# Tuning a minibinder against a DUF2958 protein

The starting design is a 91-residue helical minibinder, and its target is a DUF2958 domain-containing protein from Acidobacteriota.

Target sequence: MPVRDIFPNGVRQSLPPLHSQEGLSDPIVHLKFFTRDADWSWYVTEGSPKGDDFVFFGFVVGLEEEWGHFSLSELTEARGPSGFPIERDLHFKPDRFSRVMAEHRLNAQLEE

Starting binder: MSKERKEKYSNEFEYLGALQLLFLPIEYDVNEKLKDKLSPEFLKLIKIILKIAYKFYKKIYIKYGVPFSKRETRIIITAVILKIVNKAQNQ

Folding the sequences together gives this model.
Amino acid sequence: MPVRDIFPNGVRQSLPPLHSQEGLSDPIVHLKFFTRDADWSWYVTEGSPKGDDFVFFGFVVGLEEEWGHFSLSELTEARGPSGFPIERDLHFKPDRFSRVMAEHRLNAQLEE
Amino acid sequence: MSKERKEKYSNEFEYLGALQLLFLPIEYDVNEKLKDKLSPEFLKLIKIILKIAYKFYKKIYIKYGVPFSKRETRIIITAVILKIVNKAQNQ
């Protein structure tokens, strides 16, 4: 299978810089990363280059649900419990965080 | 804006997203070592232990500011889980 590029240049150019949404009460989520083999999701609102890497800010749904920073290199290195890499949701459409989380909760309900 | 979100923009919390990622492969390690011994009750216990361990590692990072080794964290937490589960299975 071809190498997966979870953060191609076109997607990078669409992402607003770190802190650009800090003053907003309901920021726009631009990207979603997820695990195929666990129930982890990363809802990214902004990001900026940092050295040779790239740093995101977003809402992480994993062991805890929390806002935080995470890097492209960390996402690229990580593997889920069955060895699958973290993937970008290619069907994700940018939307307000409140609506994104409402849909996330509904989808989790339907999987039960 | 929520207080939690505003607080997390601070650079002192910059590592926290990365810290949670260190825990992602631990479930794989435990599943491989315990295979046919896992029940829904043990899977729930493993999740609880991982959440507690993550909260502890967060407190240490916030206090000292030193990032944890990915390799050492994975080894240590896996070993702790295996010891706890093995003791529970022997009860």
């Amino acid at each position: 299978m071809p190498v997966r590029d979870i953060f191609p240049n076109g997607v990078r150019q669409s992402l607003p810089p770190l802190h650009s949404q800090e003053g907003l009460s309901d920021p726009i989520v631009h990207l979603k990363f997820f695990t195929r083999d666990a129930d982890w999701s990363w809802y990214v609102t902004e990001g900026s280059p940092k050295g040779d890497d790239f740093v995101f800010f977003g809402f992480v749904v994993g062991l805890e649900e929390e806002w935080g920073h995470f890097s492209l290199s960390e996402l690229t290195e990580a593997r889920g419990p069955s060895g699958f890499p973290i993937e970008r949701d290619l069907h994700f459409k940018p939307d307000r965080f409140s609506r994104v989380m409402a849909e996330h909760r509904l989808n989790a309900q339907l999987e039960e | 804006m929520s207080k939690e979100r505003k607080e997390k923009y601070s650079n002192e919390f910059e590592y926290l997203g990365a810290l949670q990622l260190l825990f992602l492969p631990i479930e794989y390690d435990v599943n491989e070592k315990l295979k046919d011994k896992l029940s829904p009750e043990f899977l729930k216990l493993i999740k609880i232990i991982l959440k507690i361990a993550y909260k502890f590692y967060k407190k240490i990072y916030i206090k000292y500011g030193v990032p944890f080794s990915k390799r050492e964290t994975r080894i240590i937490i896996t070993a702790v889980i295996l010891k706890i589960v093995n003791k529970a299975q022997n009860q």

The binder's helix 1 lies over target F57 and W67. Helix 2 runs past target H69 and puts L21 and L24 against a largely hydrophobic surface around target W40 and W42. Helix 3 meets the target's L63, E64 and E66.

All the structures and binding changes here are computed, and none has been measured. Each design is compared with the parent sequence, meaning the best one up to that point.

## Y9K

Adding Y9K to the binder should make binding no different. In helix 1, Y9 rests against target H19, E22, E46 and F57 and hydrogen-bonds to E46. Lysine keeps E22 and F57 and forms a salt bridge with E46, as binder R5 now does too. The new charge pairing may offset the lost ring contacts.

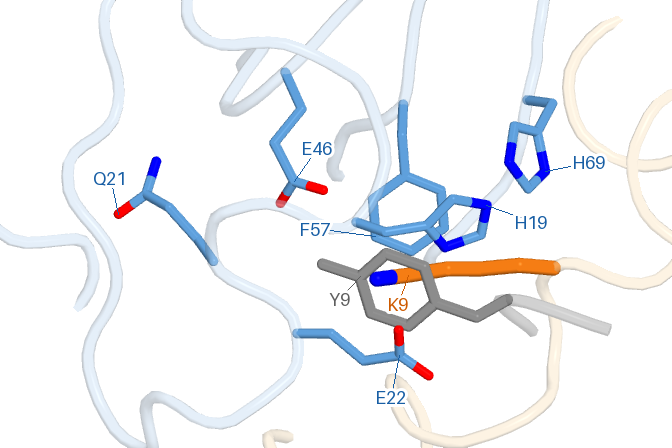
Y9K near target H19, E22, E46 and F57, with the old side chain gray, the new one orange and target residues blue. The close-ups each come from a single predicted structure, whose polar contacts are dashed; the text goes by what most predictions agree on, which may be fewer bonds.

## Y54E

For binding to the target, Y54E is predicted to be harmful. The helix 3 tyrosine lies across target L63, E64 and E66 and hydrogen-bonds to E66. Glutamate keeps only the L63 contact and puts a negative charge beside both acids, so repulsion probably adds to the cost of losing the hydrogen bond.

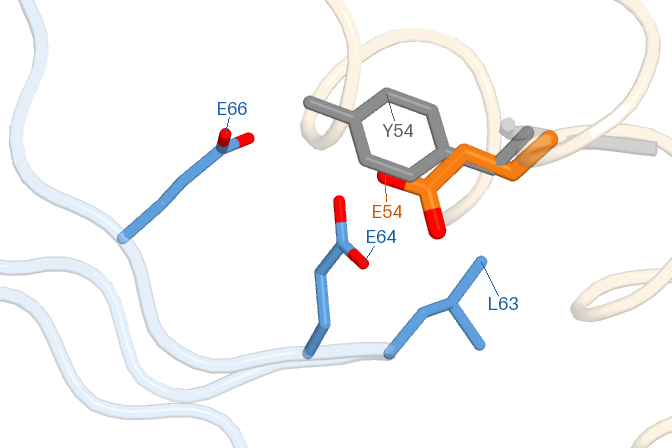
Y54E with target L63, E64 and E66.

## K51Q

K51Q is likely a wash. K51, also in helix 3, only grazes target L63 and E64. Glutamine settles against L63 and hydrogen-bonds to its backbone, but an extra hydrogen bond can buy very little when water could have satisfied the same groups.

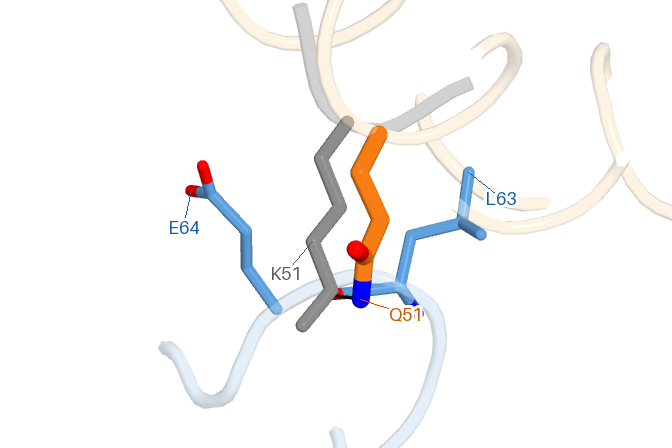
K51Q beside target L63 and E64.

## L24D

Putting L24D into the binder should make binding much weaker. The helix 2 leucine nestles among target T35, W40, R79, G80 and I86, and with aspartate the model finds no reliable binding arrangement. The likely trouble is having to strip water from a charged group to fit it into a mostly greasy site.

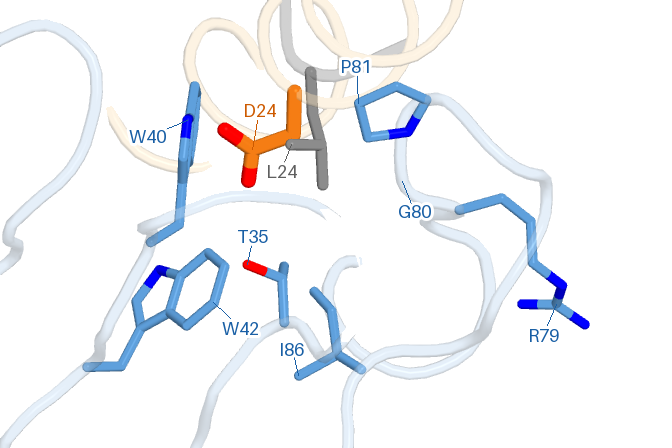
L24D laid onto the parent's pose, among target T35, W40, R79 and I86.

## Y28F

The predicted effect of Y28F on binding is inconsequential. Further along helix 2, Y28 leans on the target loop at P81 and S82. Phenylalanine loses S82 but stays on P81, which suggests the hydroxyl is dispensable here.

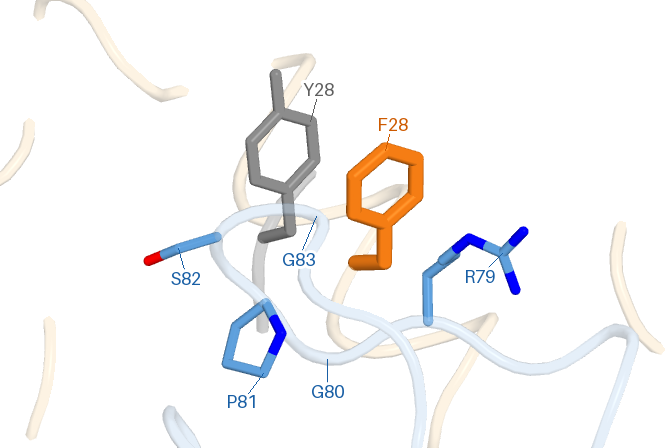
Y28F against the target loop around P81 and S82.

## Q20Y/Y28L/K51M

Q20Y/Y28L/K51M is likely a setback for affinity. Binder Q20 touches target W40, G62 and L63 while hydrogen-bonding to the E66 side chain and the L63 and E64 backbone. Tyrosine gives up those bonds to lie against W40, W42 and V60. Binder L28 keeps only target P81, and M51 contacts target L63. The lost polar network is a plausible cause, though the three mutations can't be separated.

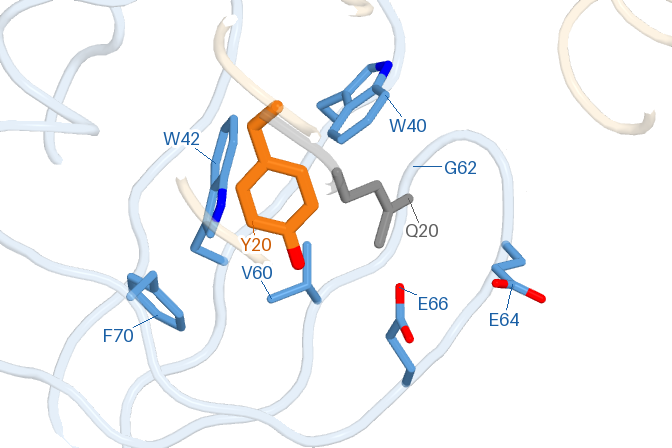
Q20Y with target W40, W42, V60, E64 and E66.

## L21W

With L21W, the binder should bind more weakly. The helix 2 leucine contacts target W42 and E74, and tryptophan extends that to F70, L75 and A78. However, neighboring binder Q20 loses its hydrogen bonds to the target backbone at L63 and E64. The bigger ring seems to gain its contacts by disturbing the fit next door.

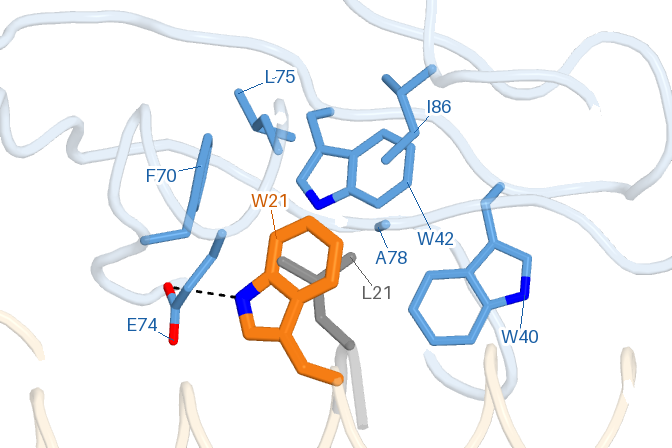
L21W among target W42, F70, E74, L75 and A78.

## G17A/L21E/Y28E

G17A/L21E/Y28E is predicted to be very harmful to binding, and no dependable pose emerges. In the parent, binder G17 makes a backbone hydrogen bond with target H69, L21 touches target W42 and E74, and Y28 covers target P81. Crowding at 17, an acid beside E74 and the loss of a ring at 28 could each contribute.

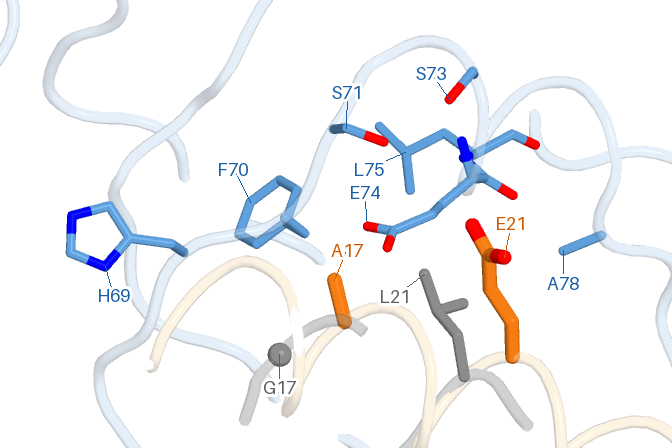
L21E and G17A laid onto the parent's pose, near target H69, F70 and E74.

## S2I/E14S/A18S

S2I/E14S/A18S is likely an improvement. Position 2, which had no consistent contact, now touches target S25. In the loop before helix 2, E14S trades a salt bridge with target K50 for a backbone hydrogen bond with target H69. A18 simply rested against target E74, whereas S18 hydrogen-bonds to it and to the H69 backbone.

Small polar residues may let this stretch pair more closely with the target strand, although no single mutation can take the credit. This design becomes the parent sequence.

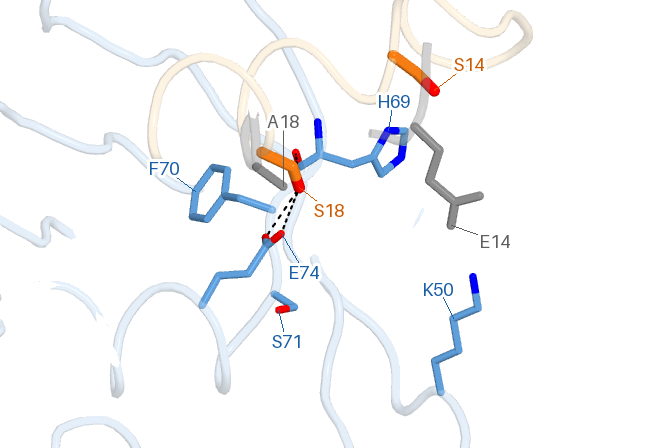
A18S and E14S with target K50, H69 and E74.

## E27Y

Adding E27Y should make binding tighter. The helix 2 glutamate touches only target P81, while tyrosine spans P81 and A38. Binder L24 also picks up target T35, R79 and G80, at the expense of W42. An aromatic face probably suits these small nonpolar residues better than a carboxylate does. E27Y is carried forward.

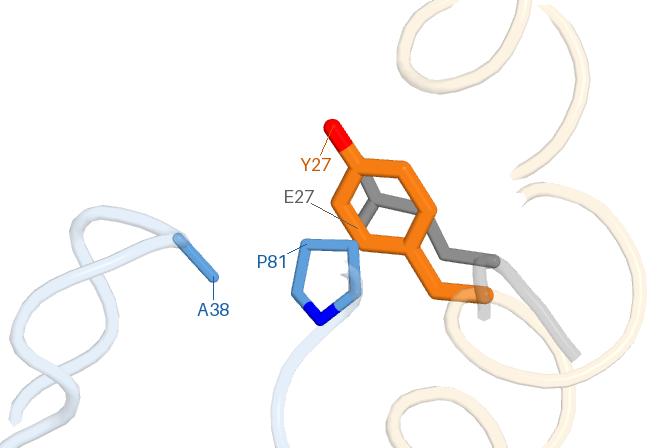
E27Y with target A38 and P81.

## Y28L

For binding, Y28L is expected to be detrimental. In the current parent, Y28 covers target G80, P81 and G83. Leucine touches D37 and G80 instead, and binder L24 loses target R79. Since phenylalanine was tolerated earlier, a flat ring over this glycine- and proline-rich loop looks more useful than hydrophobicity alone.

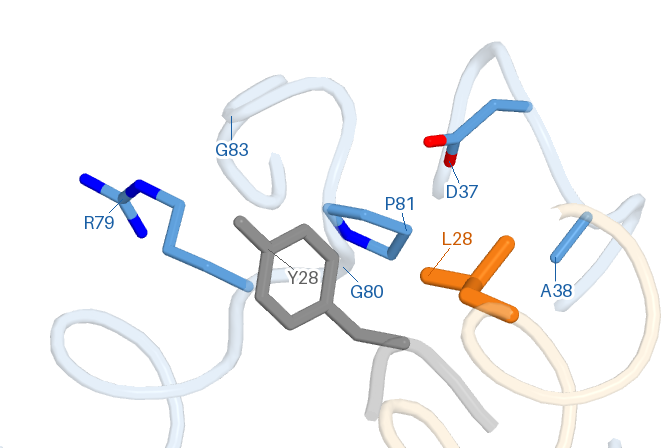
Y28L near target D37, G80, P81 and G83.

## Y54H

Y54H is likely a major setback. Histidine still touches target L63 and E64, but loses both the contact and the hydrogen bond with E66. Binder S18 and K47 also drop hydrogen bonds to the target backbone. Histidine brings no negative charge, so what it shares with Y54E appears to be a failure to reach and engage E66.

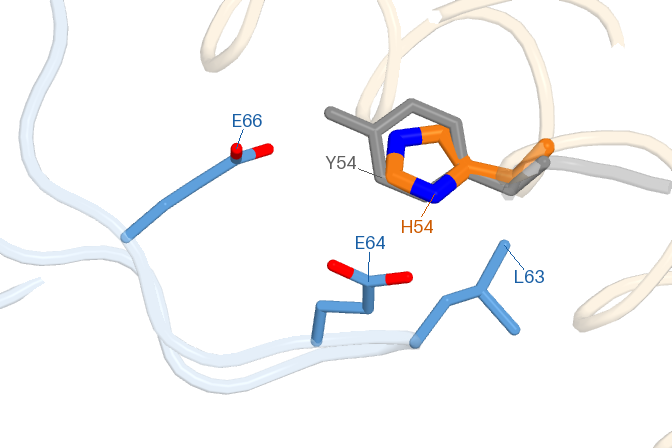
Y54H with target L63, E64 and E66.

## S14N/L50Y/Y54N

Introducing S14N/L50Y/Y54N should weaken binding greatly, and the model cannot place this binder with confidence. The mutations alter S14, which hydrogen-bonds with target H69, enlarge L50 against target L63, and shorten the side chain that reaches target E66. The result fits the earlier sensitivity of position 54, but the other two may contribute.

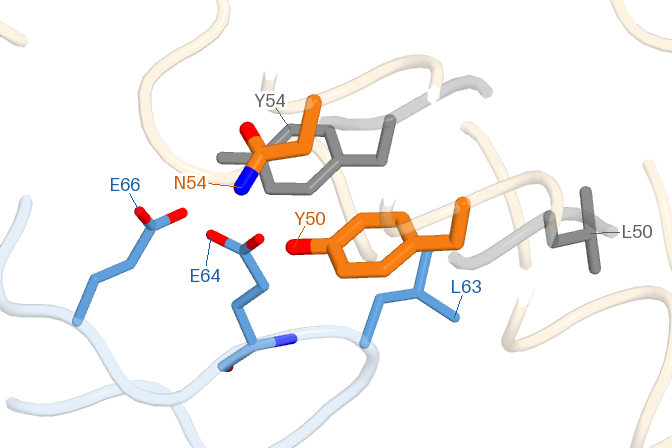
L50Y and Y54N laid onto the parent's pose, beside target L63, E64 and E66.

## K70Y

K70Y is predicted to hurt binding. From helix 4, binder K70 forms a salt bridge with target E74, whereas tyrosine finds no lasting contact. Binder S14 and K47 also lose hydrogen bonds. The lysine's charge appears useful even from outside the main helices of the interface.

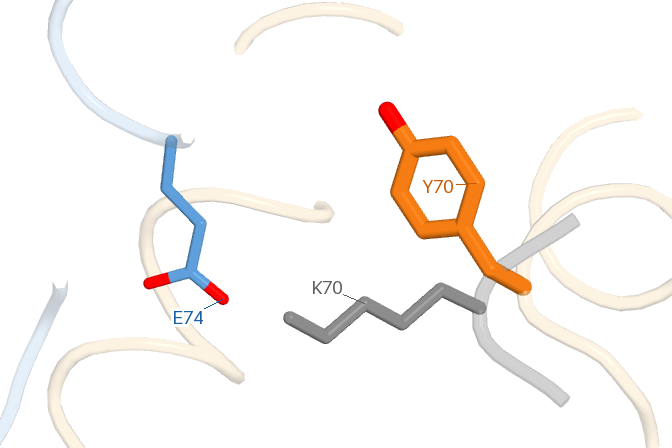
K70Y with target E74.

## R5G/L16I/G17I

R5G/L16I/G17I is likely a step backward. Binder R5 lies along target P27, F57 and W67 and hydrogen-bonds to the target backbone at Q21 and L24. Glycine merely brushes target E22 and G23, and binder M1, I2 and Y9 lose contacts too. Positions 16 and 17 make little or no contact before or after. A loosened helix 1 is a reasonable explanation, though R5G isn't tested alone.

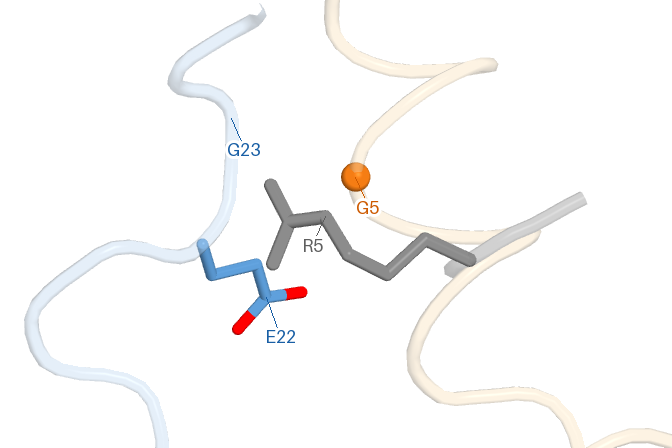
R5G near target E22 and G23, with the old binder laid onto the new pose.

## K47L

Adding K47L should leave binding about the same. The helix 3 lysine hydrogen-bonds to the backbone of target A38, while leucine just skims target L63. That bond apparently contributes little, as is common for a flexible lysine.

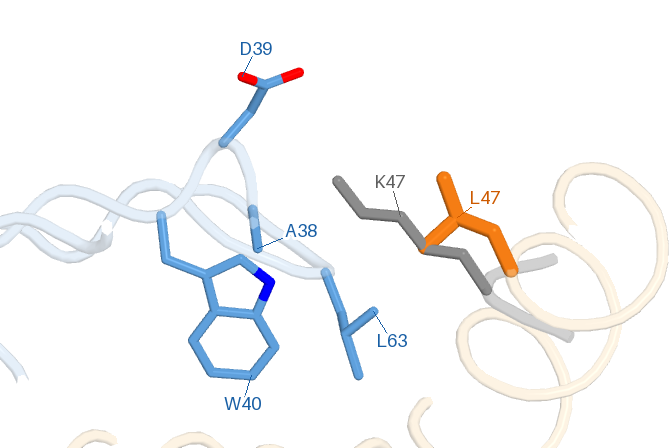
K47L near target A38, W40 and L63.

## P25M

For binding to the target, P25M is predicted to be beneficial. The proline in helix 2 hardly reaches target A78 and R79. Methionine lies along the target helix at E74, E77 and A78, although binder L24 gives up target T35 and G80. The longer side chain probably fills unused space, and removing a proline may also steady the binder's helix. P25M joins the parent sequence.

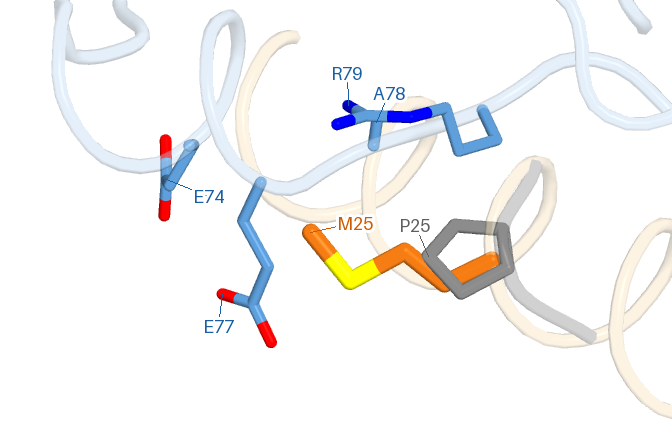
P25M with target E74, E77, A78 and R79.

## S69D

S69D is likely neutral for binding. This binder loop position has no persistent target contact as either serine or aspartate, so the added charge has little to act on.

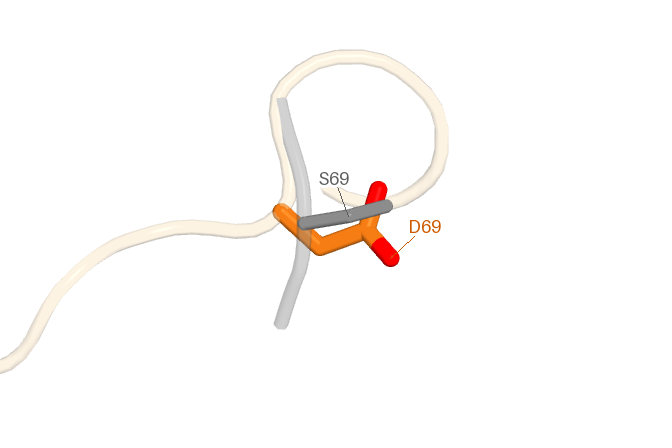
S69D, with no target residue close enough to draw.

## R5Y

Swapping in R5Y should make no real difference to binding. Tyrosine preserves arginine's contacts with target P27, F57 and W67 and its hydrogen bond to the Q21 backbone. It loses the bonds to the target backbone at E22 and L24 but gains one to E46. A large side chain with a polar tip seems sufficient, whether charged or not.

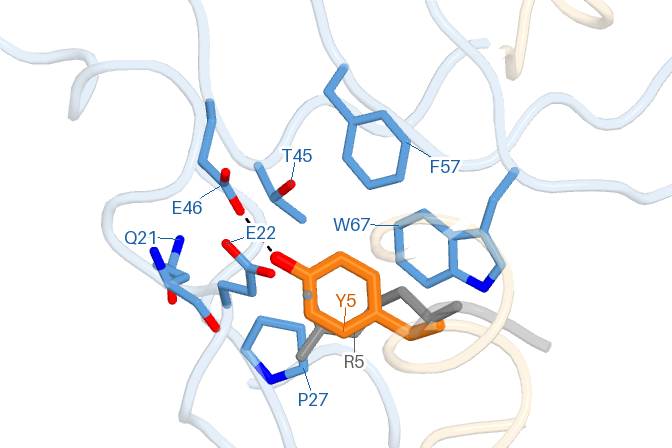
R5Y with target Q21, P27, E46, F57 and W67.

## The resulting design

The best design carries S2I/E14S/A18S/P25M/E27Y. It is predicted to bind far better than the starting design, with a confidently modelled interface.

Final binder: MIKERKEKYSNEFSYLGSLQLLFLMIYYDVNEKLKDKLSPEFLKLIKIILKIAYKFYKKIYIKYGVPFSKRETRIIITAVILKIVNKAQNQ

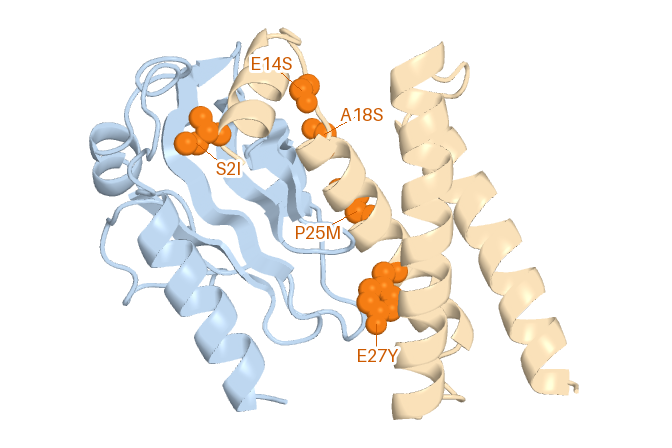
The whole final complex, with the target pale blue, the binder pale orange and side chains that differ from the start as orange spheres.

## What this target wants from a binder

The predictions favor a hydrophobic center on helix 2, with leucines at 21 and 24 against the target's W40/W42 surface and methionine at 25 along its E74–A78 helix. They favor aromatic rings at 27 and 28 over target P81. Small residues at 14, 17 and 18 appear to suit backbone pairing with target H69, though that evidence comes from combined mutations.

Around this center, the favored polar contacts are binder Y54 and Q20 with target E66, and binder K70 with target E74. Helix 1 accepts arginine or tyrosine at 5 and tyrosine or lysine at 9, beside target F57. Positions 47, 51 and 69 tolerate the single substitutions tried.

The predictions argue against an acid at 24, tryptophan at 21, leucine at 28, losing the charge at 70, and any tested replacement of Y54. Extra contacts alone are a poor guide, so check what each mutation does to its neighbors as well.